A proline, set in a loop between a histidine and a tryptophan, marked the site where a nanobody was modelled against NGG1p interacting factor NIF3 from Candidatus Gottesmanbacteria.

Target sequence: MKFKFFVYCPDDKKLINQIIKVASAYGAGFYGNYSHVAFITHGEGNWKSEKGAQPHLGKVGQETHAPVAKIEMTCPAEKIKQIVKAIKKIHPWEQVDIEFIQLEE

Starting nanobody: QVQLVESGGGLVQAGDSLRLSCAASGRDVDFKQMGWFRQAPGKERERVASIMLIAGYKDYADSVKGRFTISRDNAKRTLYLQMNTLKPEDTAVYYCAALDDDNTEYWGQGTQVTVSS

The predicted pose of the binder on its target:
Amino acid sequence: MKFKFFVYCPDDKKLINQIIKVASAYGAGFYGNYSHVAFITHGEGNWKSEKGAQPHLGKVGQETHAPVAKIEMTCPAEKIKQIVKAIKKIHPWEQVDIEFIQLEE
Amino acid sequence: QVQLVESGGGLVQAGDSLRLSCAASGRDVDFKQMGWFRQAPGKERERVASIMLIAGYKDYADSVKGRFTISRDNAKRTLYLQMNTLKPEDTAVYYCAALDDDNTEYWGQGTQVTVSS
């Protein structure tokens, strides 16, 4: 059973490549005889930081708008937890939004 | 116990450079992220720069881009902030911070940087 997942991150080429690399180590992005298969969309992120939160390392900056990449990969269902853990270890944000969609057979 | 200790602060003139250091001591903890914050009198603490230790991804506040460089020495567990072309508005207490894999935060006591015109 396969899933498609999406990872949002700062639009930084080295970071994007590292996310693909750590996800691929646990079986993401395999298609036929190809590995590290990913589709990358470059866009703008939009958010608002609500008052009351103390500053901390993982907090997205004071900006409400910034360049953001969306990384799309496929993965086996049984690898989801390891992929999420691996990505979160290198991702700069306090909340890493990783979305999974089950693929039809 | 984990302690972060900053050093390298001081009084300098505008246009000067300083390098801050942050040494980690105590229990051997694997940090995933480290960074520098600053707080000027009457202002909120703000993030200056951060680095993801495995990926090497660095982020800077707009006010310091091109002037400040964050780096670390993996072997010594030491974080640096190279501050070039200092301005009076950079005057603040600078704090080192770290985040481990469980998202536990660690903070230093701070070091004063004063930039006179």

With each chain numbered sequentially, not by an antibody scheme, that proline was the target's Pro92. The site also took in helical Lys88 to Ile90, a loop from Pro55 to Gly58, and a patch around Leu15. The binder met it with its three complementarity-determining regions (CDRs) and part of its framework. All structures and outcomes were predictions, with no measured affinity behind them. Each design made substitutions in the best binder so far, called the reference, and was compared with it.

## Design 1: Q33L/E105R

Gln33 in CDR1 hydrogen-bonded to the backbone of target Leu57 and Pro92, while Glu105 in CDR3 grazed target His56. Replacing both was computed to be unfavorable. No reliable binding geometry emerged, and the effects of the two substitutions could not be separated.

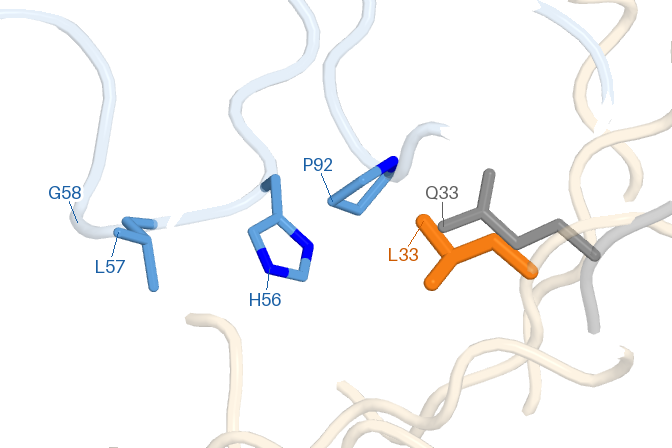
Q33L near Leu57 and Pro92, with the old side chain gray, the new one orange and these target residues blue. Dashes in these pictures mark polar contacts in a single prediction; a bond that most other predictions lack is treated as absent in the text.

## Design 2: K32R/M52A

Lys32 in CDR1 only brushed target Lys88 and Lys89, and Met52 in CDR2 lay against target Ile90, His91 and Pro92. The pair was computed to be favorable and became the reference. Arg32 hydrogen-bonded to the target backbone at Lys88, His91 and Glu94, while Ala52 still touched Pro92. Binder Gln33 and Ala55 gained hydrogen bonds to target His91 and Gln18, respectively. Arginine's guanidinium group can bridge several carbonyls, and alanine may have allowed a closer approach, but neither was tested alone.

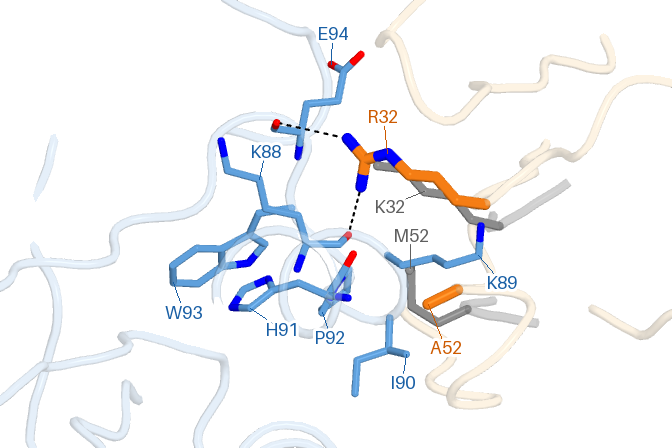
K32R/M52A beside the target stretch from Lys88 to Glu94.

## Design 3: A55I/N103Q

The backbone of Ala55 in CDR2 hydrogen-bonded to target Gln18, and Asn103 in CDR3 lightly touched target Glu94 and Gln95. Enlarging both was computed to be strongly unfavorable. The complex could not be modelled with confidence, leaving no contacts to explain the loss.

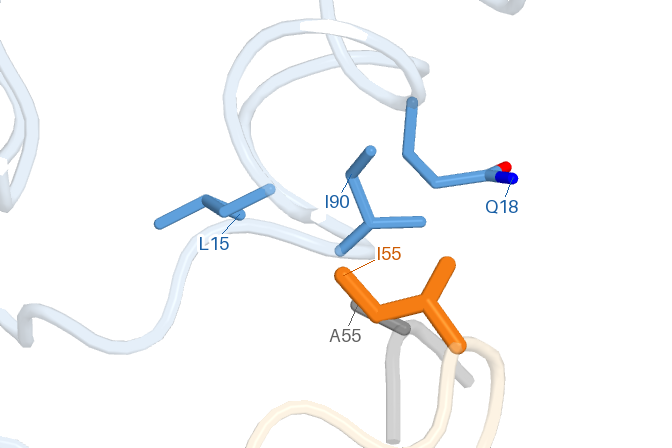
A55I with target Leu15, Gln18 and Ile90.

## Design 4: R32E/Q33D

Between them, Arg32 and Gln33 of CDR1 hydrogen-bonded to the target backbone at Lys88 and from His91 to Glu94. With acids at both positions, the computed outcome was strongly unfavorable, and the binder's placement was uncertain. Carboxylates cannot donate hydrogen bonds to carbonyls, and they may also have been repelled by target Glu94.

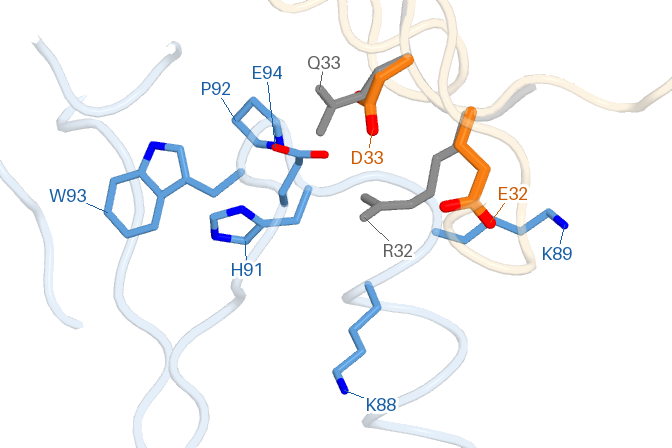
R32E/Q33D laid onto the reference pose, near target Lys88, His91, Pro92 and Glu94.

## Design 5: R32A

This substitution cut binder Arg32, the partner of the target backbone at Lys88, His91 and Glu94, down to a methyl side chain. It was computed to be highly unfavorable, with no dependable pose. As a single change, it showed that the prediction relied on the arginine, probably through those hydrogen bonds.

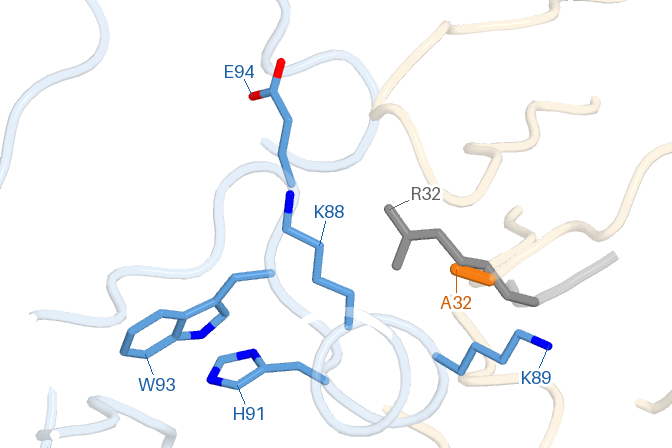
R32A facing target Lys88, His91 and Glu94.

## Design 6: N103Q

Asn103 in CDR3, in marginal contact with target Glu94 and Gln95, was lengthened by a methylene group. The change was computed to be unfavorable. Gln103 found no lasting partner, although binder Gln33 gained packing against target Leu57. These small shifts did not clearly explain the result.

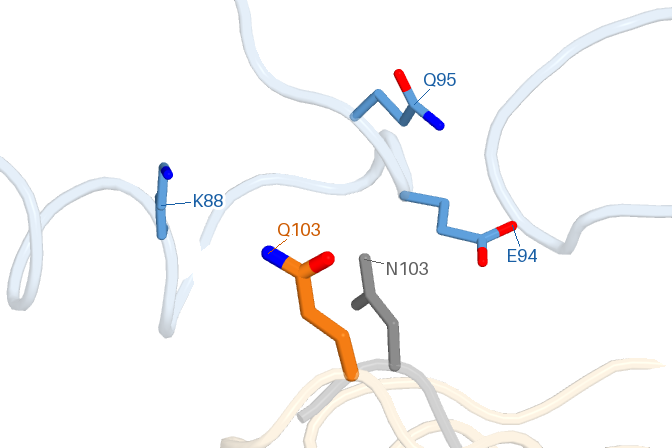
N103Q near target Lys88, Glu94 and Gln95.

## Design 7: Y57I/D101M

Tyr57 in CDR2 covered target Pro10, Asp12, Leu15 and Pro92, and Asp101 in CDR3 formed a salt bridge with target Lys89. Their joint replacement was computed to be strongly unfavorable and gave no trustworthy complex. Losing the broad ring, the charge pair or both could have been responsible.

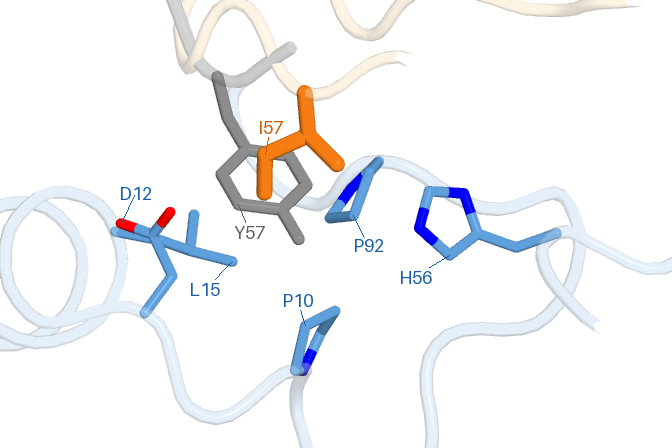
Y57I among target Pro10, Asp12, Leu15 and Pro92.

## Design 8: Q33L/I54Y

In the reference, binder Gln33 hydrogen-bonded to the backbone of target His91, Pro92 and Trp93, and Ile54 in CDR2 rested on target Lys89 and Ile90. This combination was computed to be strongly favorable and was carried forward. Leu33 nestled against target Leu57, Gly58 and Pro92, while Tyr54 kept the partners of the isoleucine. Leucine may have supplied a nonpolar bridge between the two target loops, and tyrosine a wider face against the helix. Q33L had also appeared in design 1, so the accompanying residues evidently mattered.

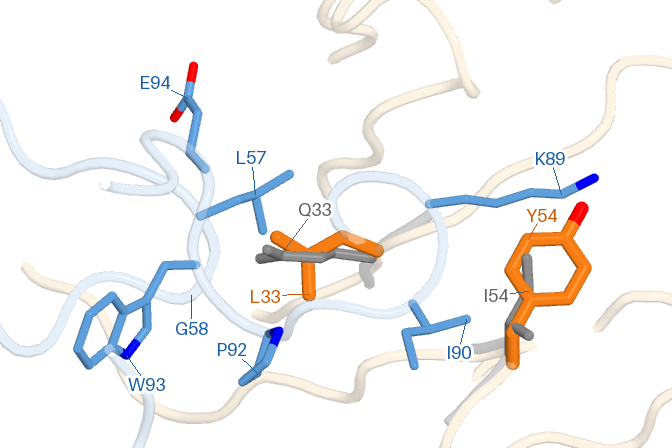
Q33L/I54Y with target Leu57, Gly58, Lys89, Ile90 and Pro92.

## Design 9: R32W/Y54E

Binder Arg32 now bonded to the backbone of target Trp93 as well as its earlier partners, and binder Tyr54 lay on target Lys89 and Ile90. Exchanging them was computed to be very unfavorable, and no clear pose remained. Tryptophan probably could not reproduce arginine's spread of hydrogen bonds, while glutamate offered little nonpolar surface for Ile90.

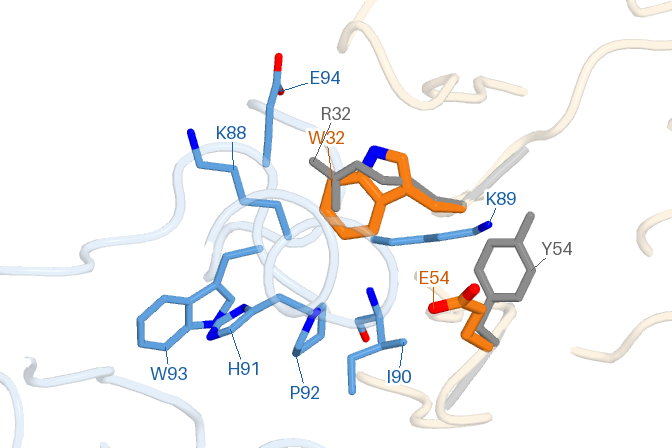
R32W/Y54E superimposed on the reference pose, along target Lys88 to Glu94.

## Design 10: L33Y/D101V

Leu33 in CDR1 contacted target Leu57, Gly58 and Pro92, and Asp101 in CDR3 paired with target Lys89. The computed effect of these substitutions was strongly unfavorable. Tyr33 kept Leu57 and Gly58 and hydrogen-bonded to the glycine's backbone, but lost Pro92. Val101 touched Lys89 without a salt bridge. The added hydrogen bond apparently did not make up for one or both losses.

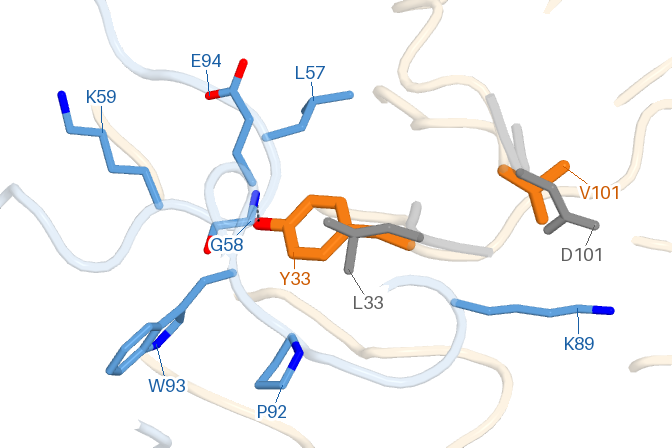
L33Y/D101V near target Leu57, Gly58, Lys89 and Pro92.

## Design 11: R32N/A52F

Binder Arg32 reached the target backbone around His91, and Ala52 in CDR2 sat against target Pro92. Shortening the first while enlarging the second was computed to be highly unfavorable. No reliable geometry was obtained, but asparagine plausibly lacked the reach, and phenylalanine may have crowded the proline.

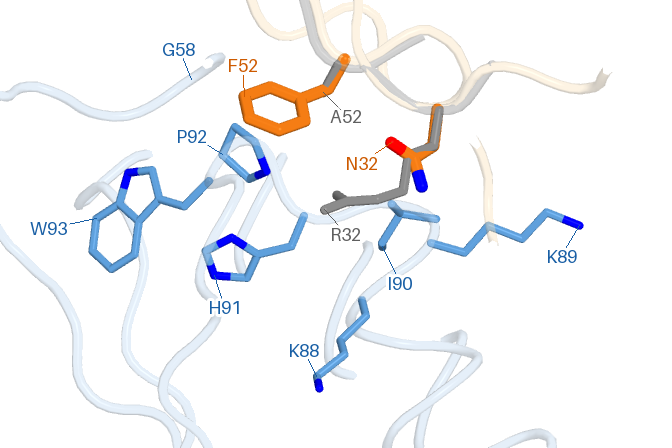
R32N/A52F placed on the reference pose, with target Lys88, His91 and Pro92.

## Design 12: A55I

Ala55 in CDR2, whose backbone bonded to target Gln18, was replaced on its own. The substitution was computed to be roughly neutral and was not kept. Ile55 packed against target Gln18 and Ile90, but binder Tyr54 lost its contact with Ile90, suggesting that one contact had been traded for another.

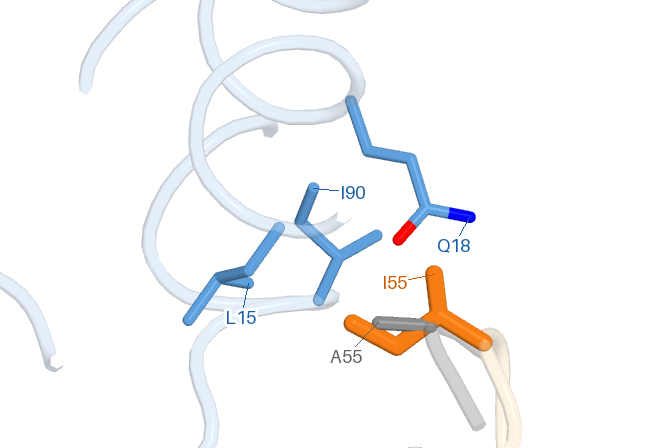
A55I beside target Leu15, Gln18 and Ile90.

## Design 13: Y57V/D59E

Within CDR2, Tyr57 spanned target Pro10, Asp12, Leu15 and Pro92, whereas Asp59 had no persistent partner. The design was computed to be strongly unfavorable. Val57 retained only Leu15 and Pro92, Glu59 merely skimmed the target, and framework Phe37 lost its contact with target Pro55. Valine was probably too small for the patch, though an effect of D59E could not be excluded.

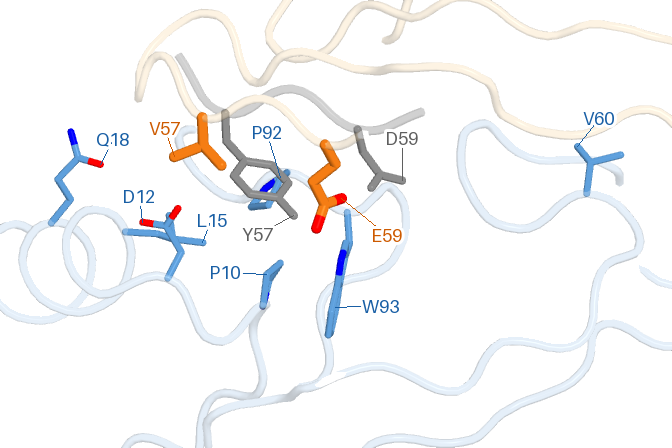
Y57V/D59E with target Pro10, Asp12, Leu15, Pro92 and Trp93.

## Design 14: L33G

Glycine removed the side chain with which binder Leu33 touched target Leu57, Gly58 and Pro92. This was computed to be very unfavorable. Gly33 scarcely reached Leu57, and neighboring Arg32 lost its backbone hydrogen bond to target Glu94. The leucine therefore seemed both to fill space between the target loops and to steady CDR1.

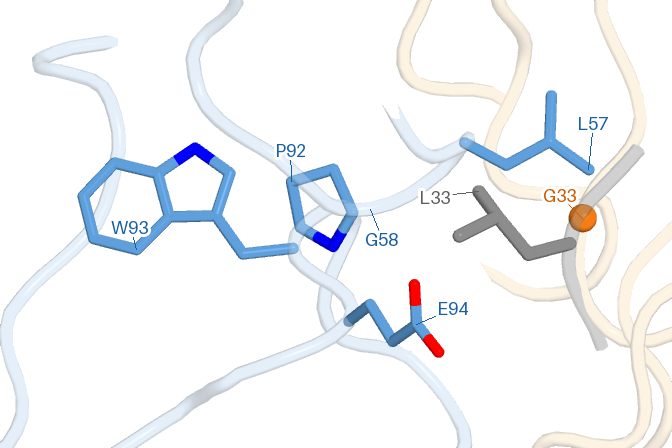
L33G near target Leu57, Gly58, Pro92 and Glu94.

## Design 15: T104R

Thr104 in CDR3 made no stable contact with the target. Arginine there was computed to be essentially neutral, and the reference stood. The new side chain found no steady partner either, which likely explained why its size and charge mattered so little.

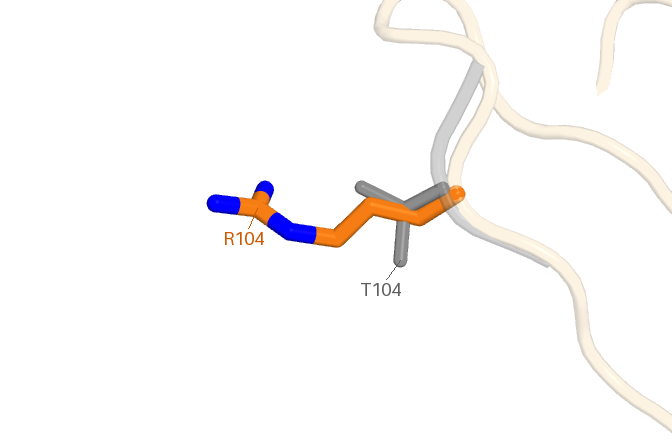
T104R, with no target residue near enough to be drawn.

## Design 16: L33K/Y54F

Binder Leu33 lay against target Leu57, Gly58 and Pro92, and binder Tyr54 against target Lys89 and Ile90. Together the substitutions were computed to be strongly unfavorable, leaving the pose unresolved. Placing a charge among nonpolar residues seemed a likelier cause than removing a hydroxyl, although neither change was isolated.

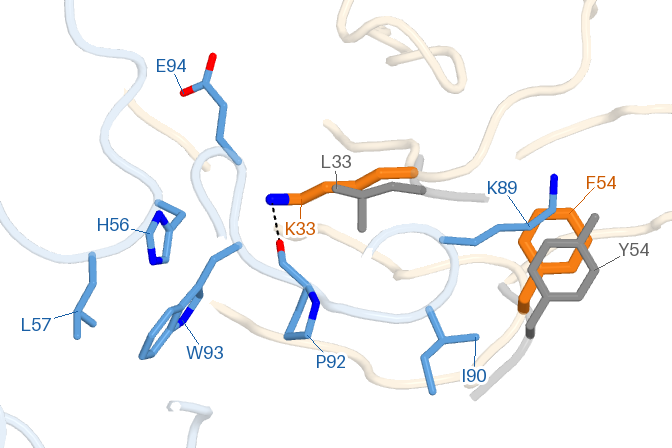
L33K/Y54F with target Leu57, Lys89, Ile90 and Pro92.

## Design 17: E105K

Glu105 in CDR3 sat near target Glu94, which carried the same charge. Lysine was computed to be favorable, and this design became the reference. Lys105 packed against Glu94, formed a salt bridge with it and hydrogen-bonded to the backbone of target Pro55. Binder Leu33 also gained contact with target Trp93. The benefit most likely came from turning a repulsion into an attraction.

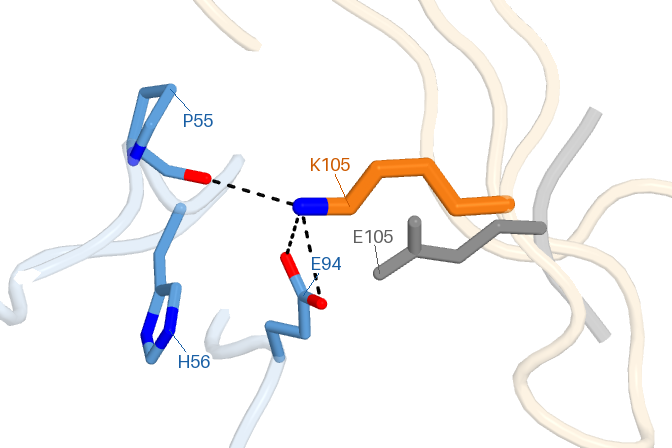
E105K beside target Pro55, His56 and Glu94.

## Design 18: L33V/A52L

Binder Leu33 now touched target Leu57, Pro92, Trp93 and Glu94, sharing the proline with binder Ala52. The two nonpolar replacements were computed to be highly unfavorable, and the binder could not be placed reliably. Shape apparently mattered here, since valine may have fallen short at position 33 and leucine may have overfilled position 52.

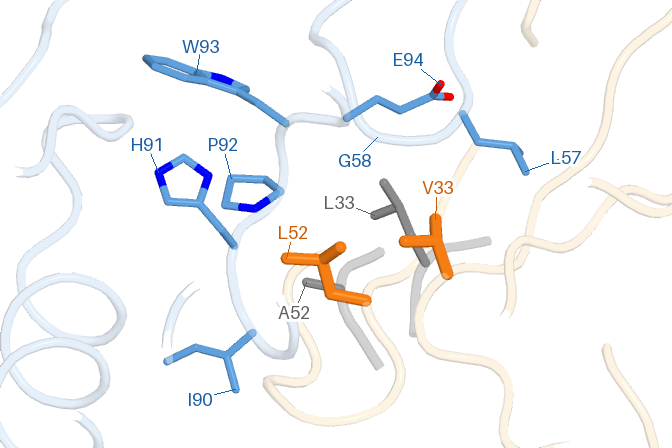
L33V/A52L among target Leu57, Ile90, Pro92 and Trp93.

## Design 19: A55N/N103K

Ala55 in CDR2 bonded through its backbone to target Gln18, and Asn103 in CDR3 now hydrogen-bonded to the backbone of target Glu94. Changing both was computed to be strongly unfavorable. Loss of the Asn103 bond may have contributed, but without a credible pose the cause remained open.

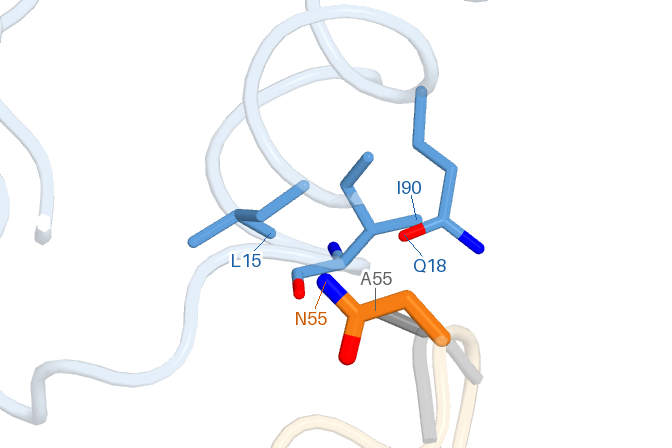
A55N overlaid on the reference pose, near target Leu15, Gln18 and Ile90.

## The resulting binder

Design 17 was the best overall, carrying K32R/Q33L/M52A/I54Y/E105K. It was computed to be far more favorable than the starting nanobody, and its interface was predicted with confidence.

Final sequence: QVQLVESGGGLVQAGDSLRLSCAASGRDVDFRLMGWFRQAPGKERERVASIALYAGYKDYADSVKGRFTISRDNAKRTLYLQMNTLKPEDTAVYYCAALDDDNTKYWGQGTQVTVSS

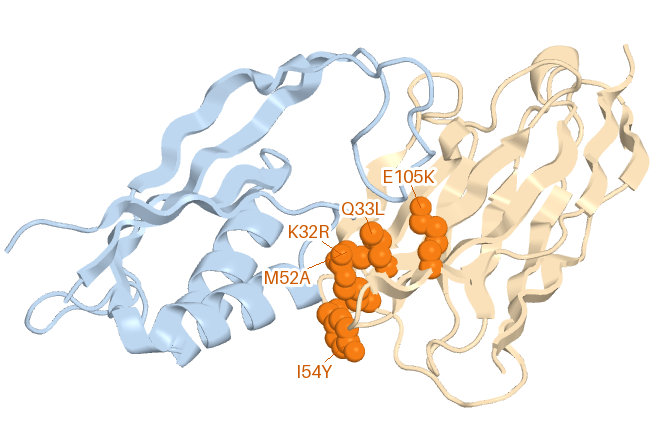
The whole final complex, with the target pale blue, the binder pale orange and the side chains changed from the start as orange spheres.

The predictions favored a binder that surrounded target Pro92 with well-fitted packing and donated hydrogen bonds to the nearby backbone. The clearest support, from single substitutions, was for a long hydrogen-bond donor at binder position 32 (arginine), a medium-sized nonpolar side chain at 33 (leucine) and a positive charge at 105 (lysine) facing target Glu94. Asparagine was also preferred to glutamine at 103.

Paired substitutions pointed, less certainly, to a small residue at binder position 52, an aromatic ring at 54 against target Lys89 and Ile90, tyrosine at 57 across the patch around target Leu15, and aspartate at 101 opposite target Lys89. Framework Phe37 and Arg47 covered the target's Leu57 loop but were never varied. Isoleucine at binder position 55 and arginine at 104 were tolerated singly, without gain.

The predictions argued against stripping the side chain from binder position 32 or 33. They also disfavored combinations that replaced Arg32, put a charge, a tyrosine or a valine at 33, added bulk at 52, shrank Tyr57 or removed the acid at 101.